Designing a nanobody against the strand surface of Hfq

How do you grip a protein surface made mostly of beta strands? This site on Hfq, an RNA-binding protein from Burkholderiaceae, mixes greasy side chains with acidic and polar ones and exposed backbone. A binder has to cover the hydrophobic parts without stranding the polar groups. All structures and binding outcomes here were computed, not measured.

Target sequence: MTAAPCVQDDFLQALVKDKTTVNVFLVNGIRLSGQLAGFDQFAVLLESGPSVQLVFKHAISTVMPVNGRSPARDPSGRAGE

Starting nanobody: QVQLQESGGGLVQAGGSLRLSCAASGTISSAYAVGWYRQAPGKEREFVATIARGGSTNYADSVKGRFTISRDNAKNTVYLQMNSLKPEDTAVYYCAVIWLRGRLNIYWGQGTQVTVSS

Backbone model:
Amino acid sequence: MTAAPCVQDDFLQALVKDKTTVNVFLVNGIRLSGQLAGFDQFAVLLESGPSVQLVFKHAISTVMPVNGRSPARDPSGRAGE
Amino acid sequence: QVQLQESGGGLVQAGGSLRLSCAASGTISSAYAVGWYRQAPGKEREFVATIARGGSTNYADSVKGRFTISRDNAKNTVYLQMNSLKPEDTAVYYCAVIWLRGRLNIYWGQGTQVTVSS
Repeated sequence: MTAAPCVQDDFLQALVKDKTTVNVFLVNGIRLSGQLAGFDQFAVLLESGPSVQLVFKHAISTVMPVNGRSPARDPSGRAGE
Repeated sequence: QVQLQESGGGLVQAGGSLRLSCAASGTISSAYAVGWYRQAPGKEREFVATIARGGSTNYADSVKGRFTISRDNAKNTVYLQMNSLKPEDTAVYYCAVIWLRGRLNIYWGQGTQVTVSS
């Protein structure tokens, strides 16, 4: 199993810590919105009001903060510009 | 450690119904959320439905209006009622129990096969 880059984890951790509202763009063209409640090696947990969804990282194209501000570090690859 | 066992899968004609059950070996009432995911041959595992601890449900667009997730906390069981089944619903269905205690922890069942024939 390839370990996730530290930069990607720092980016996601900042979004979780700050409860930043994000858009999560999926590889199939679907856009989800909400706050990240947590993540692990393979998935992120997205809250949209009272609803929740576990979203697999392999299904994510991009995670983008709604206000345009990035956390202190950018995600690796094409997830979150 | 919570162990999960799915049941209720099988072969069904298009337009038919199935009810999946997921029995947990321990309490799931305090889990952050419980849900169902599916994986068709050669595809990645995908979201089907979740129900949050507060009761709010969420569904993939492809199943909305046809599938209903529910749970019985006293029996530590999660259900997925699947109506108006389509061949595209053919997959192994996995139940998931999602814990969030400082860190995300997800428990997965072994899966149950659903096959929808046209």

Numbering runs sequentially along each chain, without an antibody scheme. Each round was compared with the parent, meaning the best design up to that point.

Round 1. Ile106→Gly was predicted to make the binder less potent than the parent. Ile106, in CDR3, had packed against the target's Leu54, and the glycine variant could not be placed on Hfq with confidence. Glycine removes the side chain and loosens the backbone, either of which could explain the loss. The parent stayed.

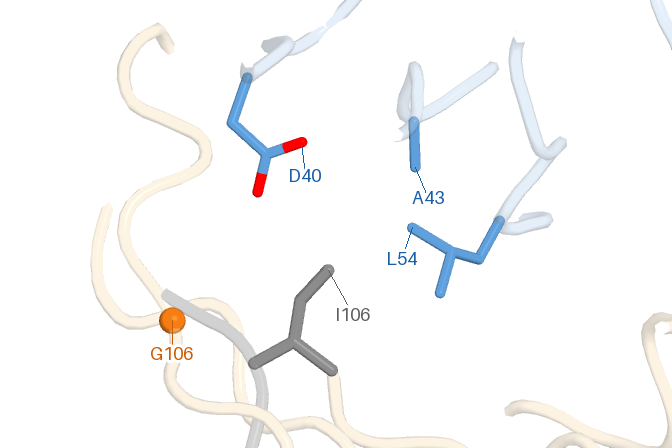
Ile106→Gly near the target's Asp40, Ala43 and Leu54, with the old side chain gray, the new residue orange and the target blue. Each close-up shows one of several predicted models, with close polar atoms joined by dashes; only those that persist from model to model count as bonds in the text.

Round 2. For the Tyr32→Lys/Leu104→Asp variant, the modelled interface bound far worse. Tyr32 in CDR1 had touched the target's Leu45, Glu47 and Val52 and hydrogen-bonded to Glu47, while Leu104 in CDR3 lay against Hfq's Phe39, Asp40 and Leu45. No reliable pose emerged, and the pair was dropped. An aspartate among hydrophobic groups and beside another acid looked costly, but the mutations were not separated.

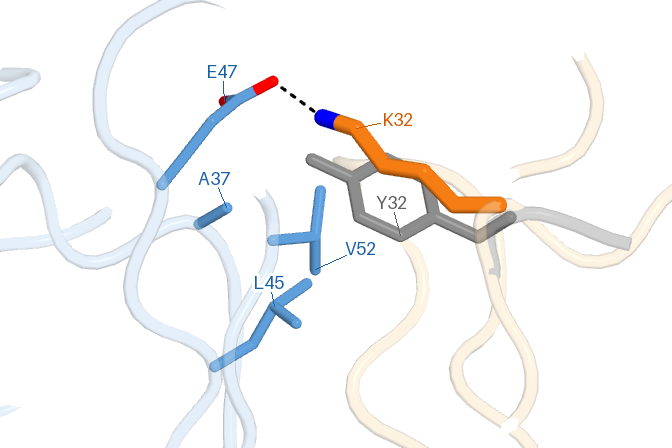
Tyr32→Lys with the target's Ala37, Leu45, Glu47 and Val52.

Round 3. The Ser56→Phe variant's predicted affinity was roughly maintained. Both side chains at this CDR2 position rested on Pro50, in a target loop. The ring found no additional partner, suggesting that there was room for bulk but little use for it. Serine stayed.

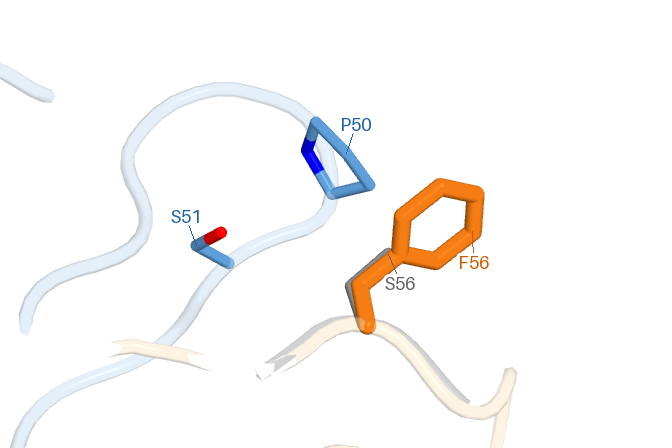
Ser56→Phe beside the target's Pro50 and Ser51.

Round 4. Computed affinity after Ala52→Trp/Asn58→Pro was sharply reduced. In the parent's CDR2, Ala52 touched Hfq's Val52, and Asn58 contacted Hfq's Ser51 and hydrogen-bonded to the Val52 backbone. The variant had no dependable binding mode and was discarded. Tryptophan may have crowded the strand, and proline cannot donate a hydrogen bond, so either could have been responsible.

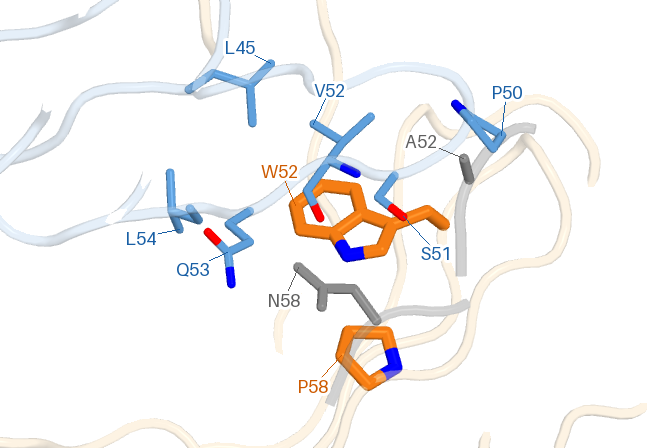
Ala52→Trp/Asn58→Pro with the target's Leu45 and Pro50 through Leu54.

Round 5. Ile106→Val made the binder more potent in the prediction and became the parent. Valine kept isoleucine's contact with the target's Leu54, so the contacts did not explain the gain. Taken with the glycine result, it suggested that a compact, branched hydrophobe fitted best here.

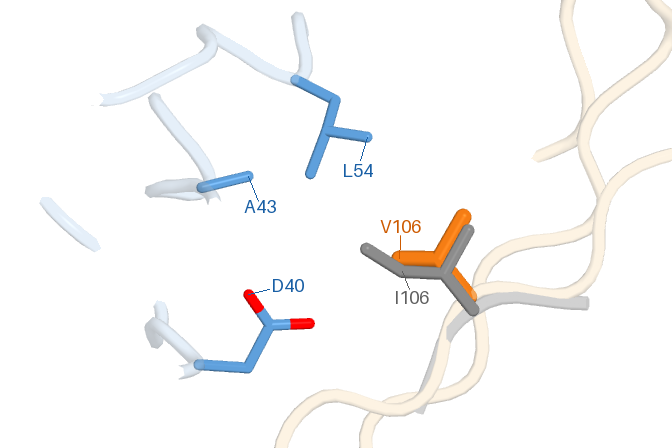
Ile106→Val near the target's Asp40, Ala43 and Leu54.

Round 6. With Tyr32→Arg, the interface was predicted to bind better. Tyrosine's packing and hydrogen bond gave way to a salt bridge with the target's Glu47. Pairing that carboxylate with a guanidinium group apparently outweighed losing the ring's contacts with Hfq's Leu45 and Val52. Arg32 was carried forward.

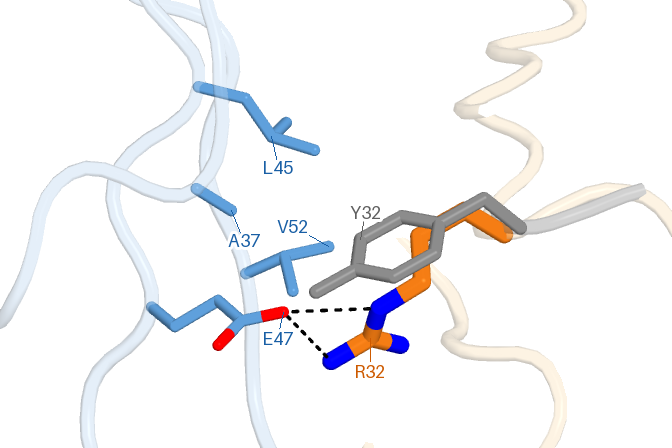
Tyr32→Arg with the target's Ala37, Leu45, Glu47 and Val52.

Round 7. The Leu104→Trp variant's expected affinity decreased steeply. In the current parent, Leu104 nestled among the target's Gly38, Phe39, Asp40, Val44, Leu45 and Leu54. With tryptophan, the complex could not be modelled convincingly. A spot that enclosed leucine so closely probably had no room for an indole, and leucine stayed.

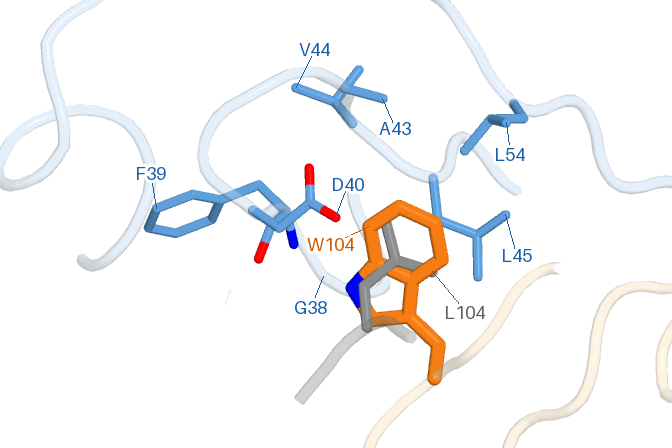
Leu104→Trp among the target's Gly38, Phe39, Asp40, Ala43, Val44, Leu45 and Leu54.

Round 8. Predicted affinity after Thr50→Leu/Ser56→Ala was improved, and both CDR2 mutations were kept. Binder position 50 traded a hydrogen bond to the backbone of Hfq's Val52 for packing against Val52 and Gln53. Ala56 touched the target's Pro50 and Ser51, as serine had in this parent, and the binder's Ile98 regained a contact with Hfq's Leu54. Extra hydrophobic burial was a plausible cause, though neither mutation was tried alone.

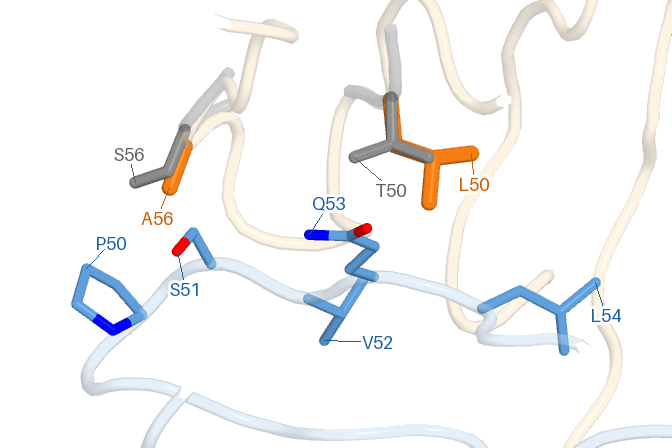
Thr50→Leu/Ser56→Ala along the target's Pro50 through Leu54.

Round 9. Leu50→Phe was computed to leave the binder much less potent. Leucine had fitted against the target's Val52 and Gln53, whereas the phenylalanine variant found no trustworthy pose. A position that had accommodated threonine and leucine was probably too tight for a rigid ring. Leu50 stayed.

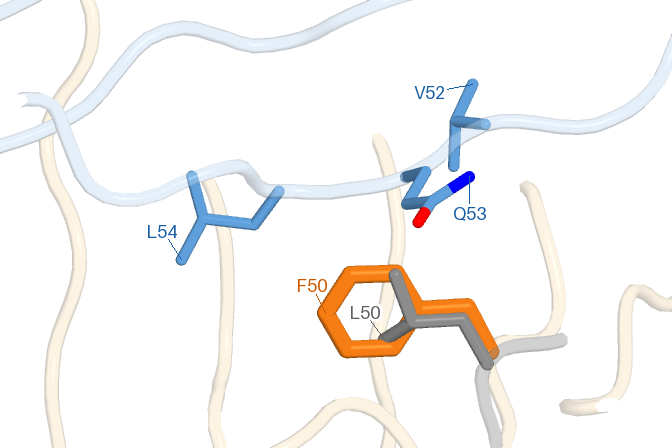
Leu50→Phe beside the target's Val52, Gln53 and Leu54.

Round 10. For Arg32→Lys/Val106→Lys, the predicted interface bound much more weakly. The parent had used these positions for the salt bridge to Hfq's Glu47 and packing on its Leu54; the variant's placement was uncertain. Lysine preserved the charge at 32, although with a different reach, and brought a charge to a hydrophobic contact at 106. The latter seemed more suspect, but both variants containing Lys32 carried a second mutation. Neither lysine was kept.

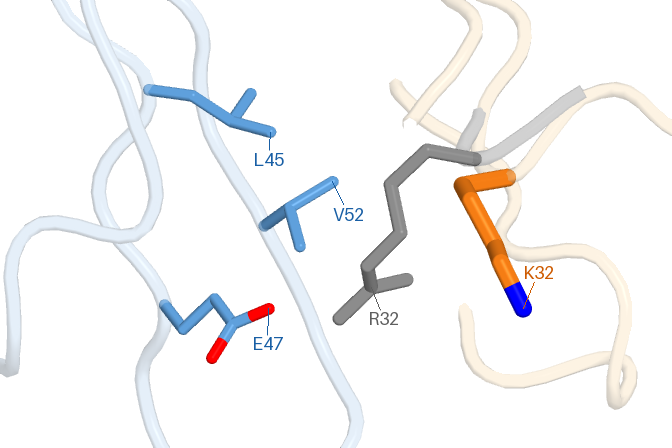
Arg32→Lys, overlaid on the parent's pose, with the target's Leu45, Glu47 and Val52.

Round 11. The Leu50→Thr/Ala52→Trp variant's modelled affinity fell heavily, and it was rejected. Leu50 had packed on the target's Val52 and Gln53, while Ala52 only grazed Hfq's Pro50. No convincing complex remained. Threonine had been tolerated in earlier parents and Trp52 had now featured in two large losses, which pointed toward the tryptophan without isolating it.

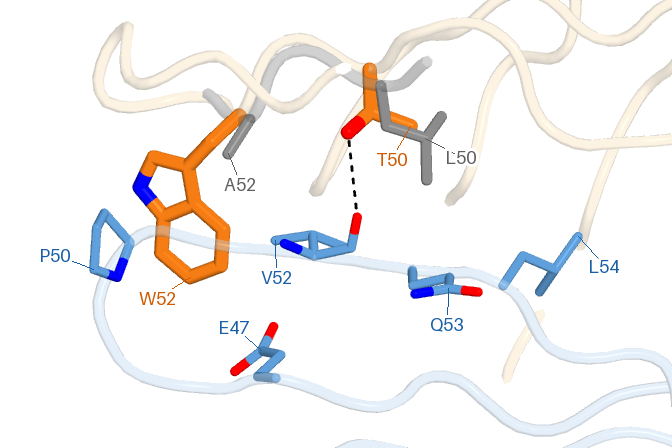
Leu50→Thr/Ala52→Trp with the target's Glu47, Pro50, Val52, Gln53 and Leu54.

Round 12. Expected affinity after Leu100→Phe was greatly reduced. The ring kept this CDR3 position's contact with the target's Ala37 and added Gly38. Elsewhere, however, the binder's Leu104 lost Hfq's Val44, and framework Trp108 lost Hfq's Leu54. The ring may have nudged its neighbors out of place, so a local gain came at a wider cost. Leucine stayed.

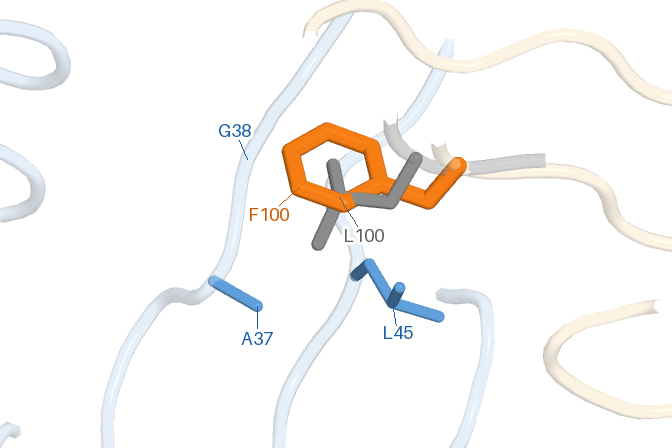
Leu100→Phe near the target's Ala37, Gly38 and Leu45.

Round 13. Leu104→Glu was predicted to render the binder far less potent and was dropped. Leucine's broad contact with Hfq, from Gly38 through Asp40 to Val44, Leu45 and Leu54, gave way to an unreliable pose. Burying a carboxylate near the target's Asp40 would be expected to cost both desolvation and repulsion. Together with the tryptophan result, this suggested that size and polarity both mattered.

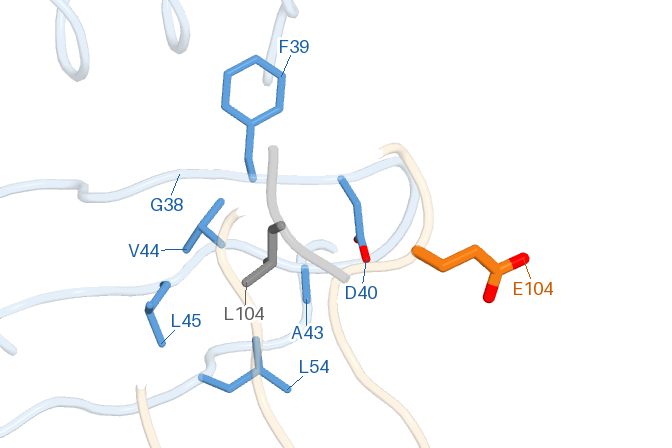
Leu104→Glu, overlaid on the parent's pose, among the target's Gly38, Phe39, Asp40, Ala43, Val44, Leu45 and Leu54.

Round 14. For the Ala33→Ser variant, the computed interface bound far worse. Ala33 in CDR1 only brushed the target's Val52, yet adding a hydroxyl left no confident placement. So slight a contact did not explain so large a loss; an effect on the loop's shape was one possibility. Alanine stayed.

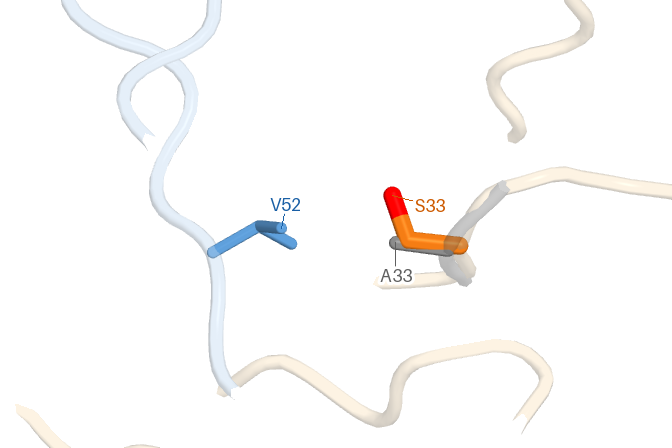
Ala33→Ser near the target's Val52.

Round 15. The Leu100→Met variant's predicted affinity held about level, so the parent was retained. Methionine exchanged the contact with Hfq's Ala37 for Gly38 and Leu45. The binder's Leu104 again lost the target's Val44, but Trp108 kept its hold on Leu54. A flexible chain apparently fitted where the phenylalanine ring had not.

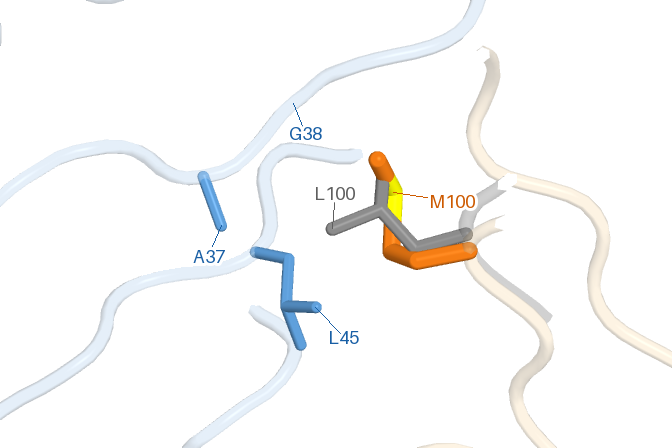
Leu100→Met near the target's Ala37, Gly38 and Leu45.

Round 16. Modelled affinity after Asn58→Tyr was strongly reduced, and asparagine stayed. Asn58 had hydrogen-bonded to the backbone of the target's Val52, and the tyrosine variant could not be positioned reliably. The longer, bulkier side chain probably could not reproduce that bond, a reading that also fitted the earlier proline variant.

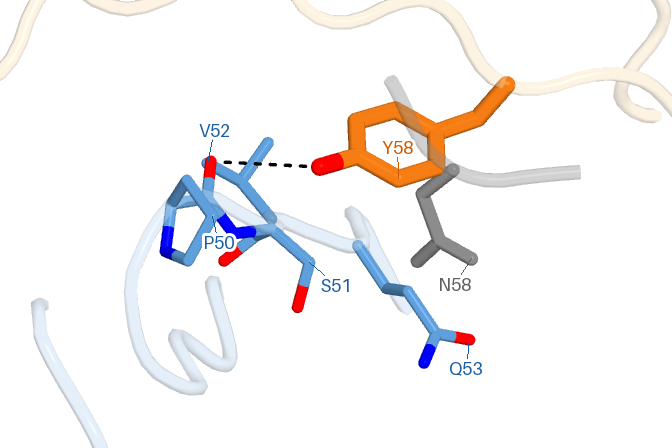
Asn58→Tyr beside the target's Pro50, Ser51, Val52 and Gln53.

The best design came from round 8 and carried Tyr32→Arg/Thr50→Leu/Ser56→Ala/Ile106→Val. It was predicted to bind far better than the starting nanobody, with moderate confidence in the modelled interface.

Final sequence: QVQLQESGGGLVQAGGSLRLSCAASGTISSARAVGWYRQAPGKEREFVALIARGGATNYADSVKGRFTISRDNAKNTVYLQMNSLKPEDTAVYYCAVIWLRGRLNVYWGQGTQVTVSS

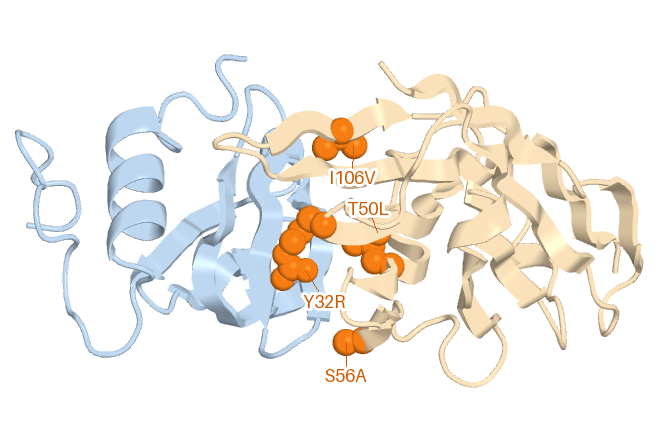
The final complex, with Hfq pale blue, the nanobody pale orange and side chains that differ from the start shown as orange spheres.

So what does this target want? The predictions favor medium-sized aliphatic side chains on its hydrophobic strands: binder Leu104 in the hollow around Hfq's Phe39, Val44 and Leu45, Val106 against Hfq's Leu54, and leucine or methionine at 100. In CDR2 they favor Leu50 together with Ala56, although 56 tolerated bulk. The preferred polar anchors are Arg32, paired with the target's Glu47, and Asn58, bonded to its Val52 backbone.

Binder Ile98 and framework Tyr37, Arg45 and Trp108 covered the target's Leu45, Leu54 and Phe56 between them, with Tyr37 also bonding to the Leu54 backbone. Framework Phe47 and Glu44 met Hfq's Gln53 and His58. None of these was varied.

The predictions argue against aromatic rings at binder positions 50, 58, 100 and 104, an acid at 104, glycine at 106 and serine at 33. Tryptophan at 52 and lysine at 106 are also suspect, though they appeared only alongside other mutations.